# Mutating a minibinder against a TubC docking domain protein

A helical protein surface that mixes aromatic rings, aliphatic patches and charged groups poses a chemical problem: a partner must cover the nonpolar parts while repaying every polar group it takes out of water. The target here is a TubC N-terminal docking domain-containing protein from Diaphorobacter, possibly a single domain of it, and the partner is a 65-residue minibinder. All structures and effects below come from computational prediction, and none has been confirmed by experiment.

Target sequence: MTAAAILETLRDAGLQLNLTSEHTIKVKPATLLNDELRTLIRSHKDELAKLLEAEIDAHERGLDVWKEQTRWRERSTSYYMHHIGCADCIAAGRGAGYGERCAAGAGLWTVYQQASAKGAGC

Starting binder: QSFLEMFIERGVSEEEIGMARFYYNHRDHLRELRRSGKASKAEIRETERIVRLTRRQPLEILKQQ

Computed backbone of the complex, before any changes:
């Protein structure tokens, strides 16, 4: 039985596994543990810890990507949060022939589009 | 990526697709923040606010089928 299959089995049973800063595995809730499960976890500890560490790293990479897009995200947020409350901008977003954005929305759109083009310093 | 294909197949405008992408990116980020256990309450609340305010349009587009 692979460590990945063991981890899936434990989570399906309702157990949560967390890797501590000291590289130990904490399992909750303790009431769902029995001696068989403790032995299984203990006998595969290093492999389970490696899988949990990889999950943490992948999650943190996702958060790091989100942080790196801060300028783009701020500008898109300013545009879309205006857009959802403005009938002129909603209509304009449907395409040519539906009218123009309001002045505030046009400015926000321009700034957002510059950020979307990923030009350096834009 | 599959949700973007669904919106493209419905023939909606690129800006409507952009709104949908904005919503789904924040929804996914909210899930990551909650899973982390380390995210600040303020960041979670702001992301929840954005998700709540932006979800109507993409969900209505999907319901047209």
């Amino acid at each position: 039985m692979t460590a990945a299959a063991i981890l899936e089995t434990l989570r399906d049973a309702g157990l949560q596994l967390n890797l501590t800063s000291e590289h130990t595995i904490k399992v909750k809730p303790a009431t769902l543990l029995n001696d068989e499960l403790r032995t299984l976890i203990r006998s595969h500890k290093d492999e389970l810890a490696k899988l949990l560490e990889a999950e943490i790293d992948a999650h943190e990479r996702g958060l790091d990507v989100w942080k790196e897009q801060t300028r783009w995200r701020e500008r898109s947020t300013s545009y879309y949060m205006h857009h959802i409350g403005c009938a002129d901008c909603i209509a304009a977003g449907r395409g040519a022939g539906y009218g123009e954005r309001c002045a505030a929305g046009a400015g926000l759109w321009t700034v957002y589009q510059q950020a979307s083009a990923k030009g350096a310093g834009c | 990526q599959s949700f973007l294909e669904m919106f493209i197949e419905r023939g909606v405008s690129e800006e409507e697709i952009g709104m949908a992408r904005f919503y789904y990116n924040h929804r996914d980020h909210l899930r990551e923040l909650r899973r982390s256990g380390k995210a600040s309450k303020a960041e979670i609340r702001e992301t929840e606010r954005i998700v709540r305010l932006t979800r109507r349009q993409p969900l209505e587009i999907l319901k047209q089928q």

The starting binder has no reliably predicted placement on the target. It serves as the first reference, meaning the best design so far, on which new mutations are made and judged. Mutations are always in the binder, and residues numbered above 65 always belong to the target.

## Design 1: Gly18Pro/Leu53Val

Gly18Pro/Leu53Val underperforms in silico. Neither version docks convincingly, so contacts cannot explain the result. Proline in helix 2 and β-branched valine in helix 3 are both poorly suited to helices, which may contribute.

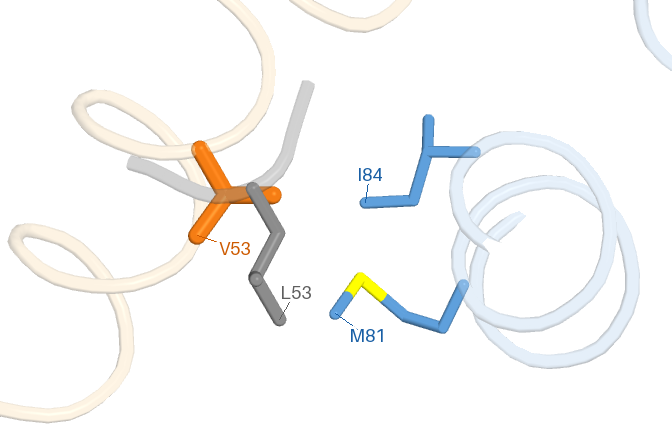
Leu53Val with target Met81 and Ile84; close-ups show the old side chain in gray, the new one in orange and target residues in blue. Each close-up shows one of several predicted models, with close polar atoms joined by dashes; the text follows the consensus of the predictions, so the two can differ.

## Design 2: Gly18Asp/Arg56Glu

With Gly18Asp/Arg56Glu the modelled interface improves, and this becomes the reference. The binder now has a defined placement. Asp18 hydrogen-bonds to target Tyr80 and Tyr112 and rests against the latter; a carboxylate is a natural acceptor for tyrosine hydroxyls. Glu56, in helix 3, makes no consistent target contact. Asp18 is the more obvious explanation, though the pair is not separated.

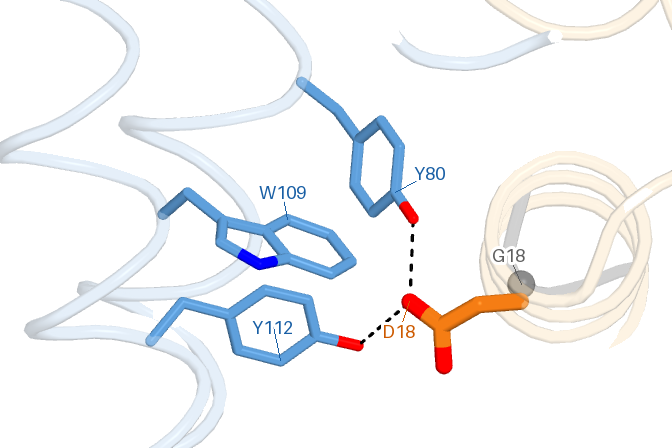
Gly18Asp with target Tyr80, Trp109 and Tyr112.

## Design 3: Glu16Arg/His26Asn/Gln57Met

Glu16Arg/His26Asn/Gln57Met is disfavored by the calculation. In the reference, helix 2 sets Glu16 against target Arg94 and His26 against Trp66, while Gln57 in helix 3 grazes His83. The mutant has no dependable placement, leaving the responsible change unclear.

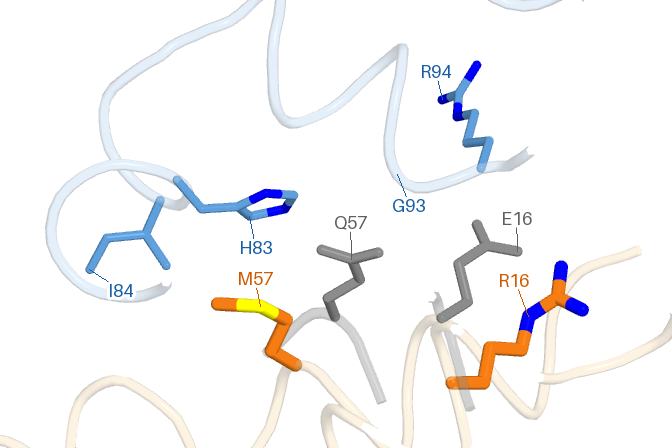
Glu16Arg and Gln57Met with target His83, Ile84, Gly93 and Arg94.

## Design 4: Glu16Arg

Glu16Arg alone makes predicted binding much weaker. The docking again becomes uncertain. Putting a positive side chain where a negative one lay against target Arg94 could cause repulsion in this background.

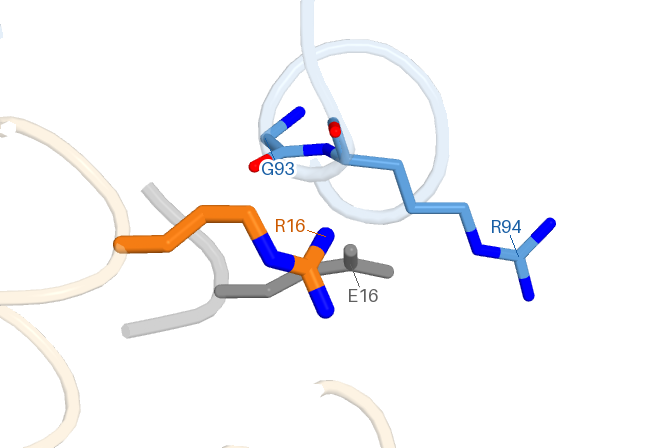
Glu16Arg with target Gly93 and Arg94.

## Design 5: Glu16Arg/His26Asn

Under Glu16Arg/His26Asn the modelled interface deteriorates sharply. Asn26 does not restore the placement lost with Arg16. Design 3 differs only by having Met57 and loses less, hinting that methionine helps there.

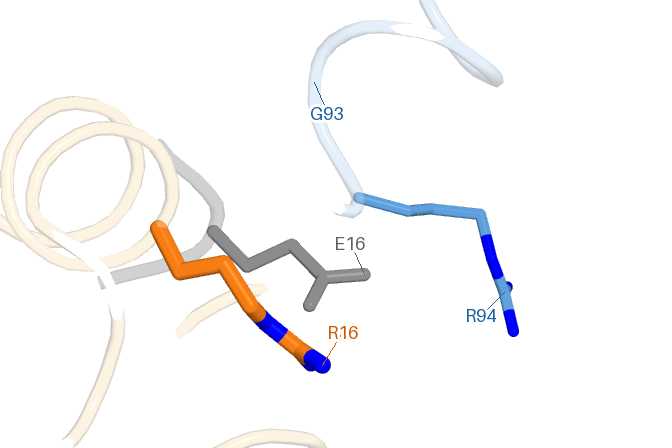
Glu16Arg, from the double mutant, with target Gly93 and Arg94.

## Design 6: Glu16Tyr/Phe22Leu/Arg35Tyr

Predicted binding is weaker for Glu16Tyr/Phe22Leu/Arg35Tyr. All three helix 2 residues had contacts: Glu16 with target Arg94, Phe22 with Ser76, Thr77 and Tyr80, and Arg35 through a hydrogen bond to target His59. No clear docking survives, and the loss cannot be assigned to one mutation.

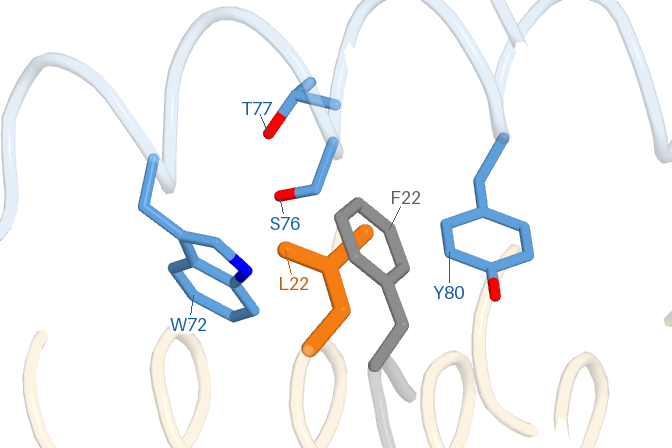
Phe22Leu with target Trp72, Ser76, Thr77 and Tyr80.

## Design 7: His26Asn/Gln57Met/Pro58Leu

His26Asn/Gln57Met/Pro58Leu outperforms the reference by a wide margin in silico and replaces it. Asn26 trades histidine's contact with target Trp66 for a hydrogen bond to Arg73. Met57 lies against target Ile84 and Ile90, a nonpolar patch that should suit it better than glutamine. Leu58, like the proline before it, has no lasting target contact but may steady helix 3.

Elsewhere, binder Glu15 gains a hydrogen bond to target His83, and binder Asn25 meets Trp72 and hydrogen-bonds to Arg73. Binder His29 lets go of Trp66, and binder Glu32 of target His59. The gain belongs to the three mutations together.

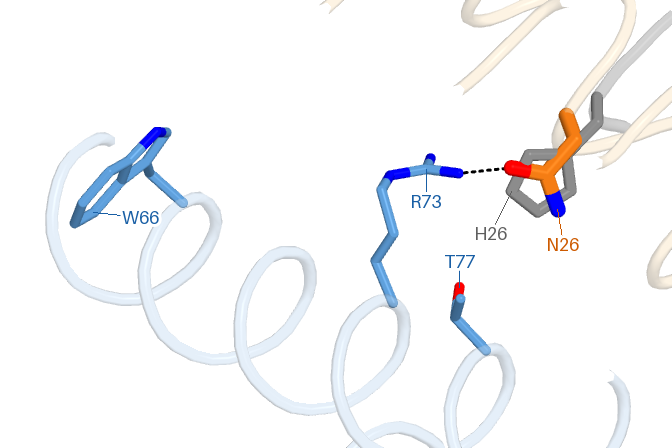
His26Asn with target Trp66, Arg73 and Thr77.

## Design 8: Glu15Asn/Phe22Asp/His29Leu

Glu15Asn/Phe22Asp/His29Leu is strongly disfavored by the calculation. Glu15, in helix 2, had formed a salt bridge with target Arg101, hydrogen bonds to Tyr79 and His83, a backbone hydrogen bond with Tyr80, and close contacts with Tyr79, Gly93 and Trp109. Asparagine is shorter and neutral. Asp22 also puts charge where a ring lay, and Leu29 replaces a histidine touching target Arg73. Any of these could explain why the docking becomes unreliable.

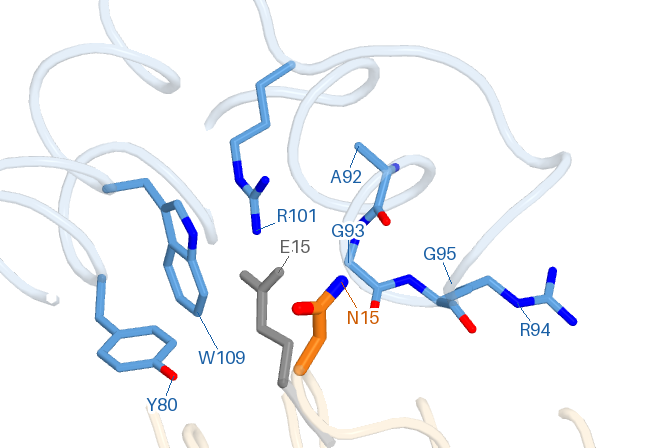
Glu15Asn, laid onto the reference pose, with target Tyr80, Ala92, Gly93, Arg94, Gly95, Arg101 and Trp109.

## Design 9: Phe22Tyr

Phe22Tyr leaves predicted binding essentially unchanged, and the reference stays. The ring still covers target Ser76, Thr77 and Tyr80, adding contact with Trp72 and a hydrogen bond to Thr77. That bond may only repay the cost of taking the hydroxyl out of water.

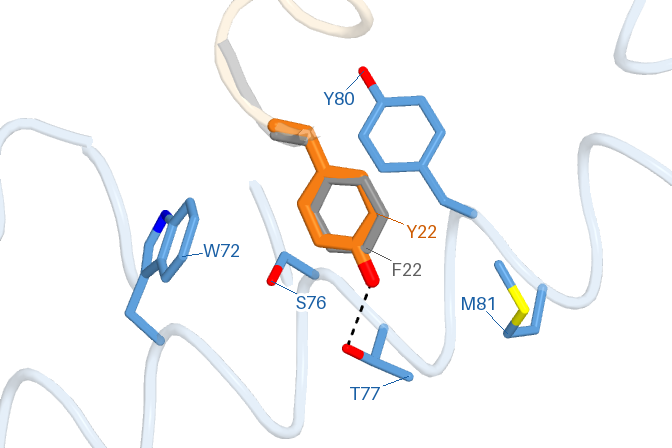
Phe22Tyr with target Trp72, Ser76, Thr77, Tyr80 and Met81.

## Design 10: Asp18Gly/Asn26His

Reverting two positions with Asp18Gly/Asn26His makes the modelled interface deteriorate greatly. Glycine only brushes target Tyr80 and Tyr112, losing both hydrogen bonds. His26 leans on target Arg73 but hydrogen-bonds to Thr77 instead. The original polar pairings appear valuable, though their separate shares are unknown.

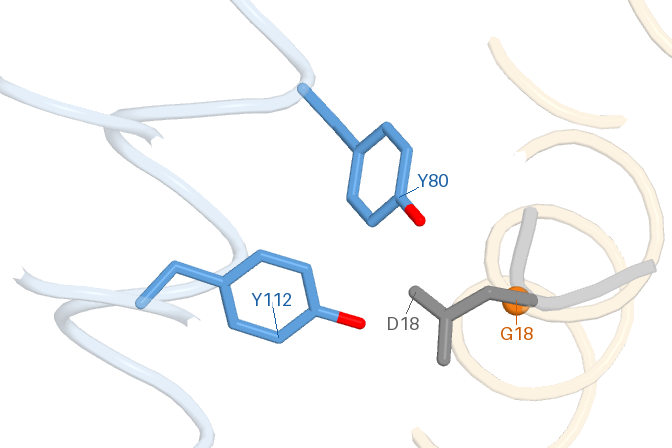
Asp18Gly with target Tyr80 and Tyr112.

## Design 11: Ser13Met/Glu15Ser

Ser13Met/Glu15Ser underperforms badly in silico. Ser13, in the loop before helix 2, had hydrogen-bonded to the backbone of target Gly93 and touched Arg94. Methionine lacks that hydroxyl, while Ser15 cannot replace the salt bridge to Arg101. The placement becomes uncertain, plausibly because neighboring anchors go together.

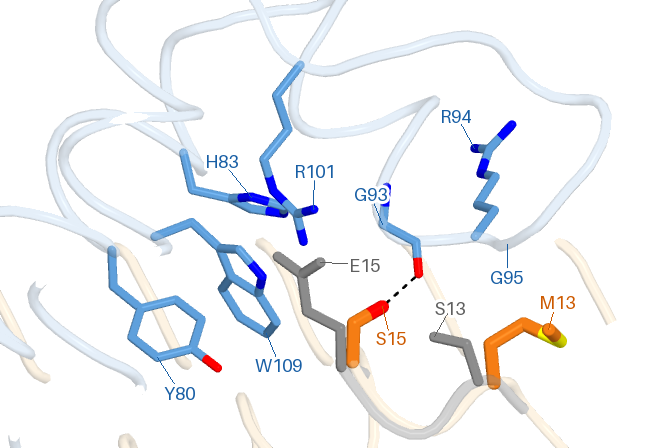
Ser13Met and Glu15Ser with target Tyr80, His83, Gly93, Arg94, Gly95, Arg101 and Trp109.

## Design 12: Ile50Arg

Predicted binding is far weaker with Ile50Arg. This helix 3 position still touches target Thr77 and Met81, but binder Asn25 and Asn26 lose their hydrogen bonds to Arg73. A long, charged side chain probably fits this largely nonpolar spot poorly and disturbs helix 2 nearby.

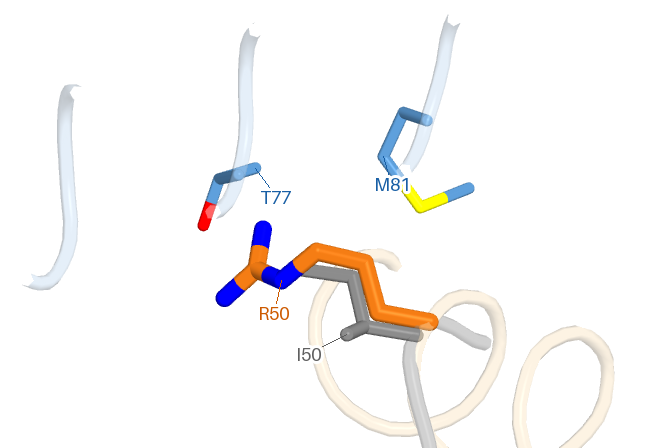
Ile50Arg with target Thr77 and Met81.

## Design 13: Asn26Gln/His29Tyr/Met57Phe

The calculation disfavors Asn26Gln/His29Tyr/Met57Phe. The longer Gln26 touches target Arg73 without the hydrogen bond, and Tyr29 keeps histidine's contact there. Phe57 adds His83 to the Ile84 and Ile90 contacts, yet binder Glu15 loses its bond to His83, and Asp18 its bonds to both target tyrosines. The extra bulk may displace these polar groups.

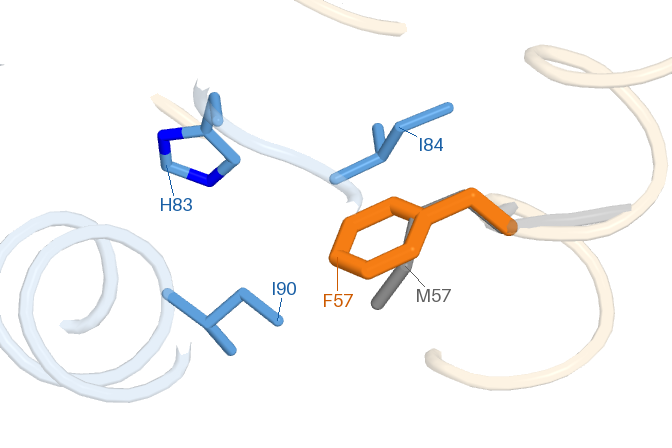
Met57Phe, with the reference binder laid onto the new pose, beside target His83, Ile84 and Ile90.

## Design 14: Met19Gln/His29Phe/Arg49His

The modelled interface deteriorates markedly with Met19Gln/His29Phe/Arg49His, and the binder shifts position. Met19, in helix 2, had lain against target Tyr80 and His83, with a backbone hydrogen bond to Tyr80; the more polar Gln19 keeps only the packing with Tyr80. Phe29 reaches target Trp66 as well as Arg73, and position 49 still only skims Met81. Losing methionine is a plausible but unisolated cause.

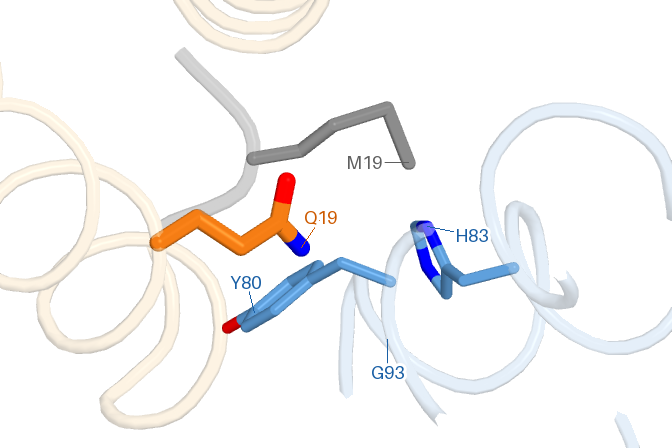
Met19Gln with target Tyr80, His83 and Gly93.

## Design 15: Ile50Asp

Ile50Asp falls far short of the reference in silico. The binder no longer docks convincingly once a carboxylate replaces the hydrocarbon facing target Thr77 and Met81. Both signs of charge fare badly here, suggesting a need for nonpolar packing.

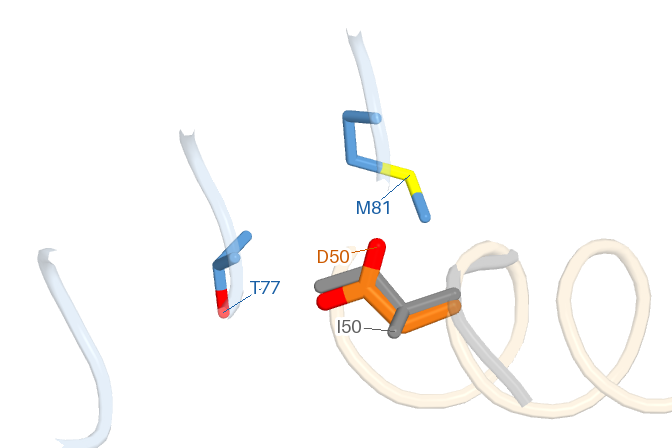
Ile50Asp, laid onto the reference pose, with target Thr77 and Met81.

## Design 16: Phe22Leu

Phe22Leu by itself is heavily disfavored by the calculation. No trustworthy placement remains. Leucine is hydrophobic too, but tyrosine was tolerated and leucine is not, so target Ser76, Thr77 and Tyr80 seem to require a broad, flat ring.

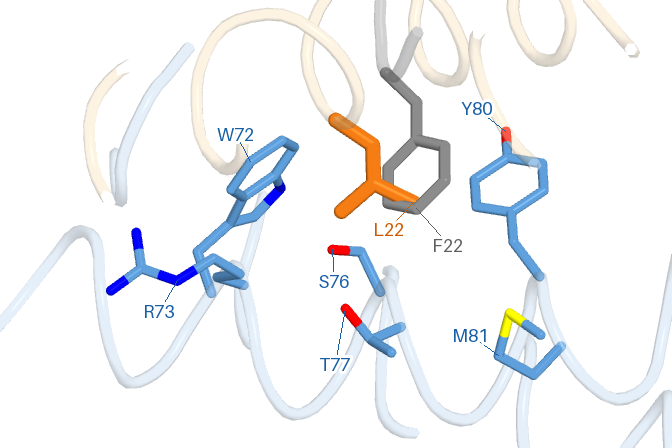
Phe22Leu with target Trp72, Arg73, Ser76, Thr77, Tyr80 and Met81.

## Design 17: Glu15Arg/Glu16Gln/His29Phe

Glu15Arg/Glu16Gln/His29Phe gives much weaker predicted binding. Arg15 still touches target Gly93 and Trp109, but loses glutamate's hydrogen bonds and brings positive charge against Arg101. Gln16 has only faint contact with target Gly93 and Arg94, while Phe29 again adds Trp66. Turning a salt bridge into a repulsion is the likeliest cause, though three residues change.

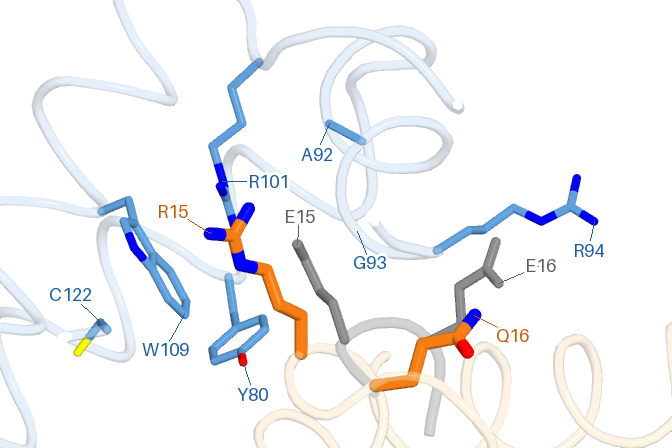
Glu15Arg and Glu16Gln with target Tyr80, Ala92, Gly93, Arg94, Arg101, Trp109 and Cys122.

## Design 18: Glu16Arg

On the current reference, Glu16Arg improves the modelled interface and is kept. Where glutamate lay against target Arg94, arginine hydrogen-bonds to His83 and the backbone of Ile90 and rests on Gly93. The same mutation was very costly in design 4, so it seems to need a binder seated well enough for arginine to reach these partners.

Design 3 differs from this sequence only in having Pro58. Leu58 therefore matters in this background despite lacking steady target contact, perhaps through the shape of helix 3.

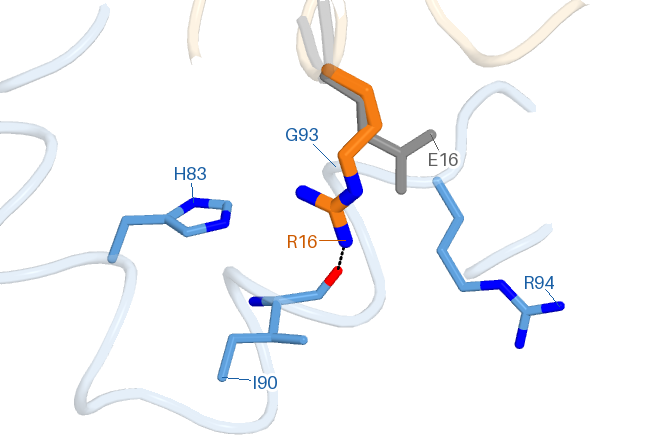
Glu16Arg with target His83, Ile90, Gly93 and Arg94.

## What the target asks of a binder

Design 18 is the best overall, carrying Glu16Arg/Gly18Asp/His26Asn/Arg56Glu/Gln57Met/Pro58Leu. It far outperforms the starting binder in silico, and its interface is predicted with confidence.

Final binder: QSFLEMFIERGVSEERIDMARFYYNNRDHLRELRRSGKASKAEIRETERIVRLTREMLLEILKQQ

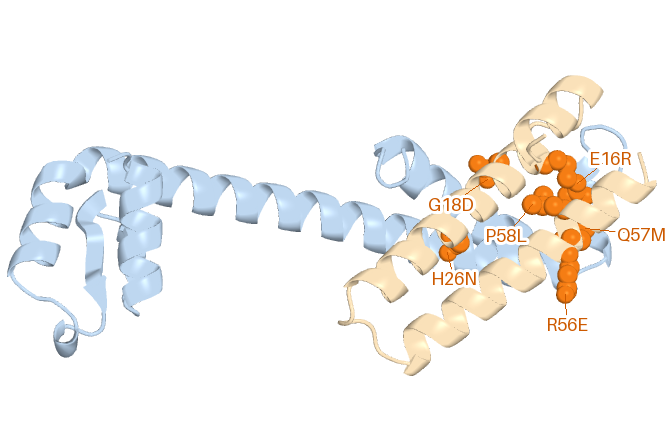
The final complex, with the target in pale blue, the binder in pale orange and side chains that differ from the start as orange spheres.

The predictions favor a helix 2 with precisely placed polar groups: Glu15 for target Arg101, Tyr79 and His83, Asp18 for Tyr80 and Tyr112, and Asn25 and Asn26 for Arg73. Binder Ser13 and, in the right background, Arg16 add hydrogen bonds to the target backbone. Between the polar anchors, the calculation favors methionine at 19 and phenylalanine or tyrosine at 22, both against target Tyr80.

Helix 3 supplies nonpolar cover, with Ile50 on target Thr77 and Met81, Leu53 on Ile84, and Met57 on Ile84 and Ile90, supported by leucine in place of proline at 58.

The clearest things to avoid, according to the predictions, are charge at binder position 50 and loss of the ring at 22. Combined mutations also argue against replacing Glu15, Asp18 or Met19, and against enlarging positions 26 and 57.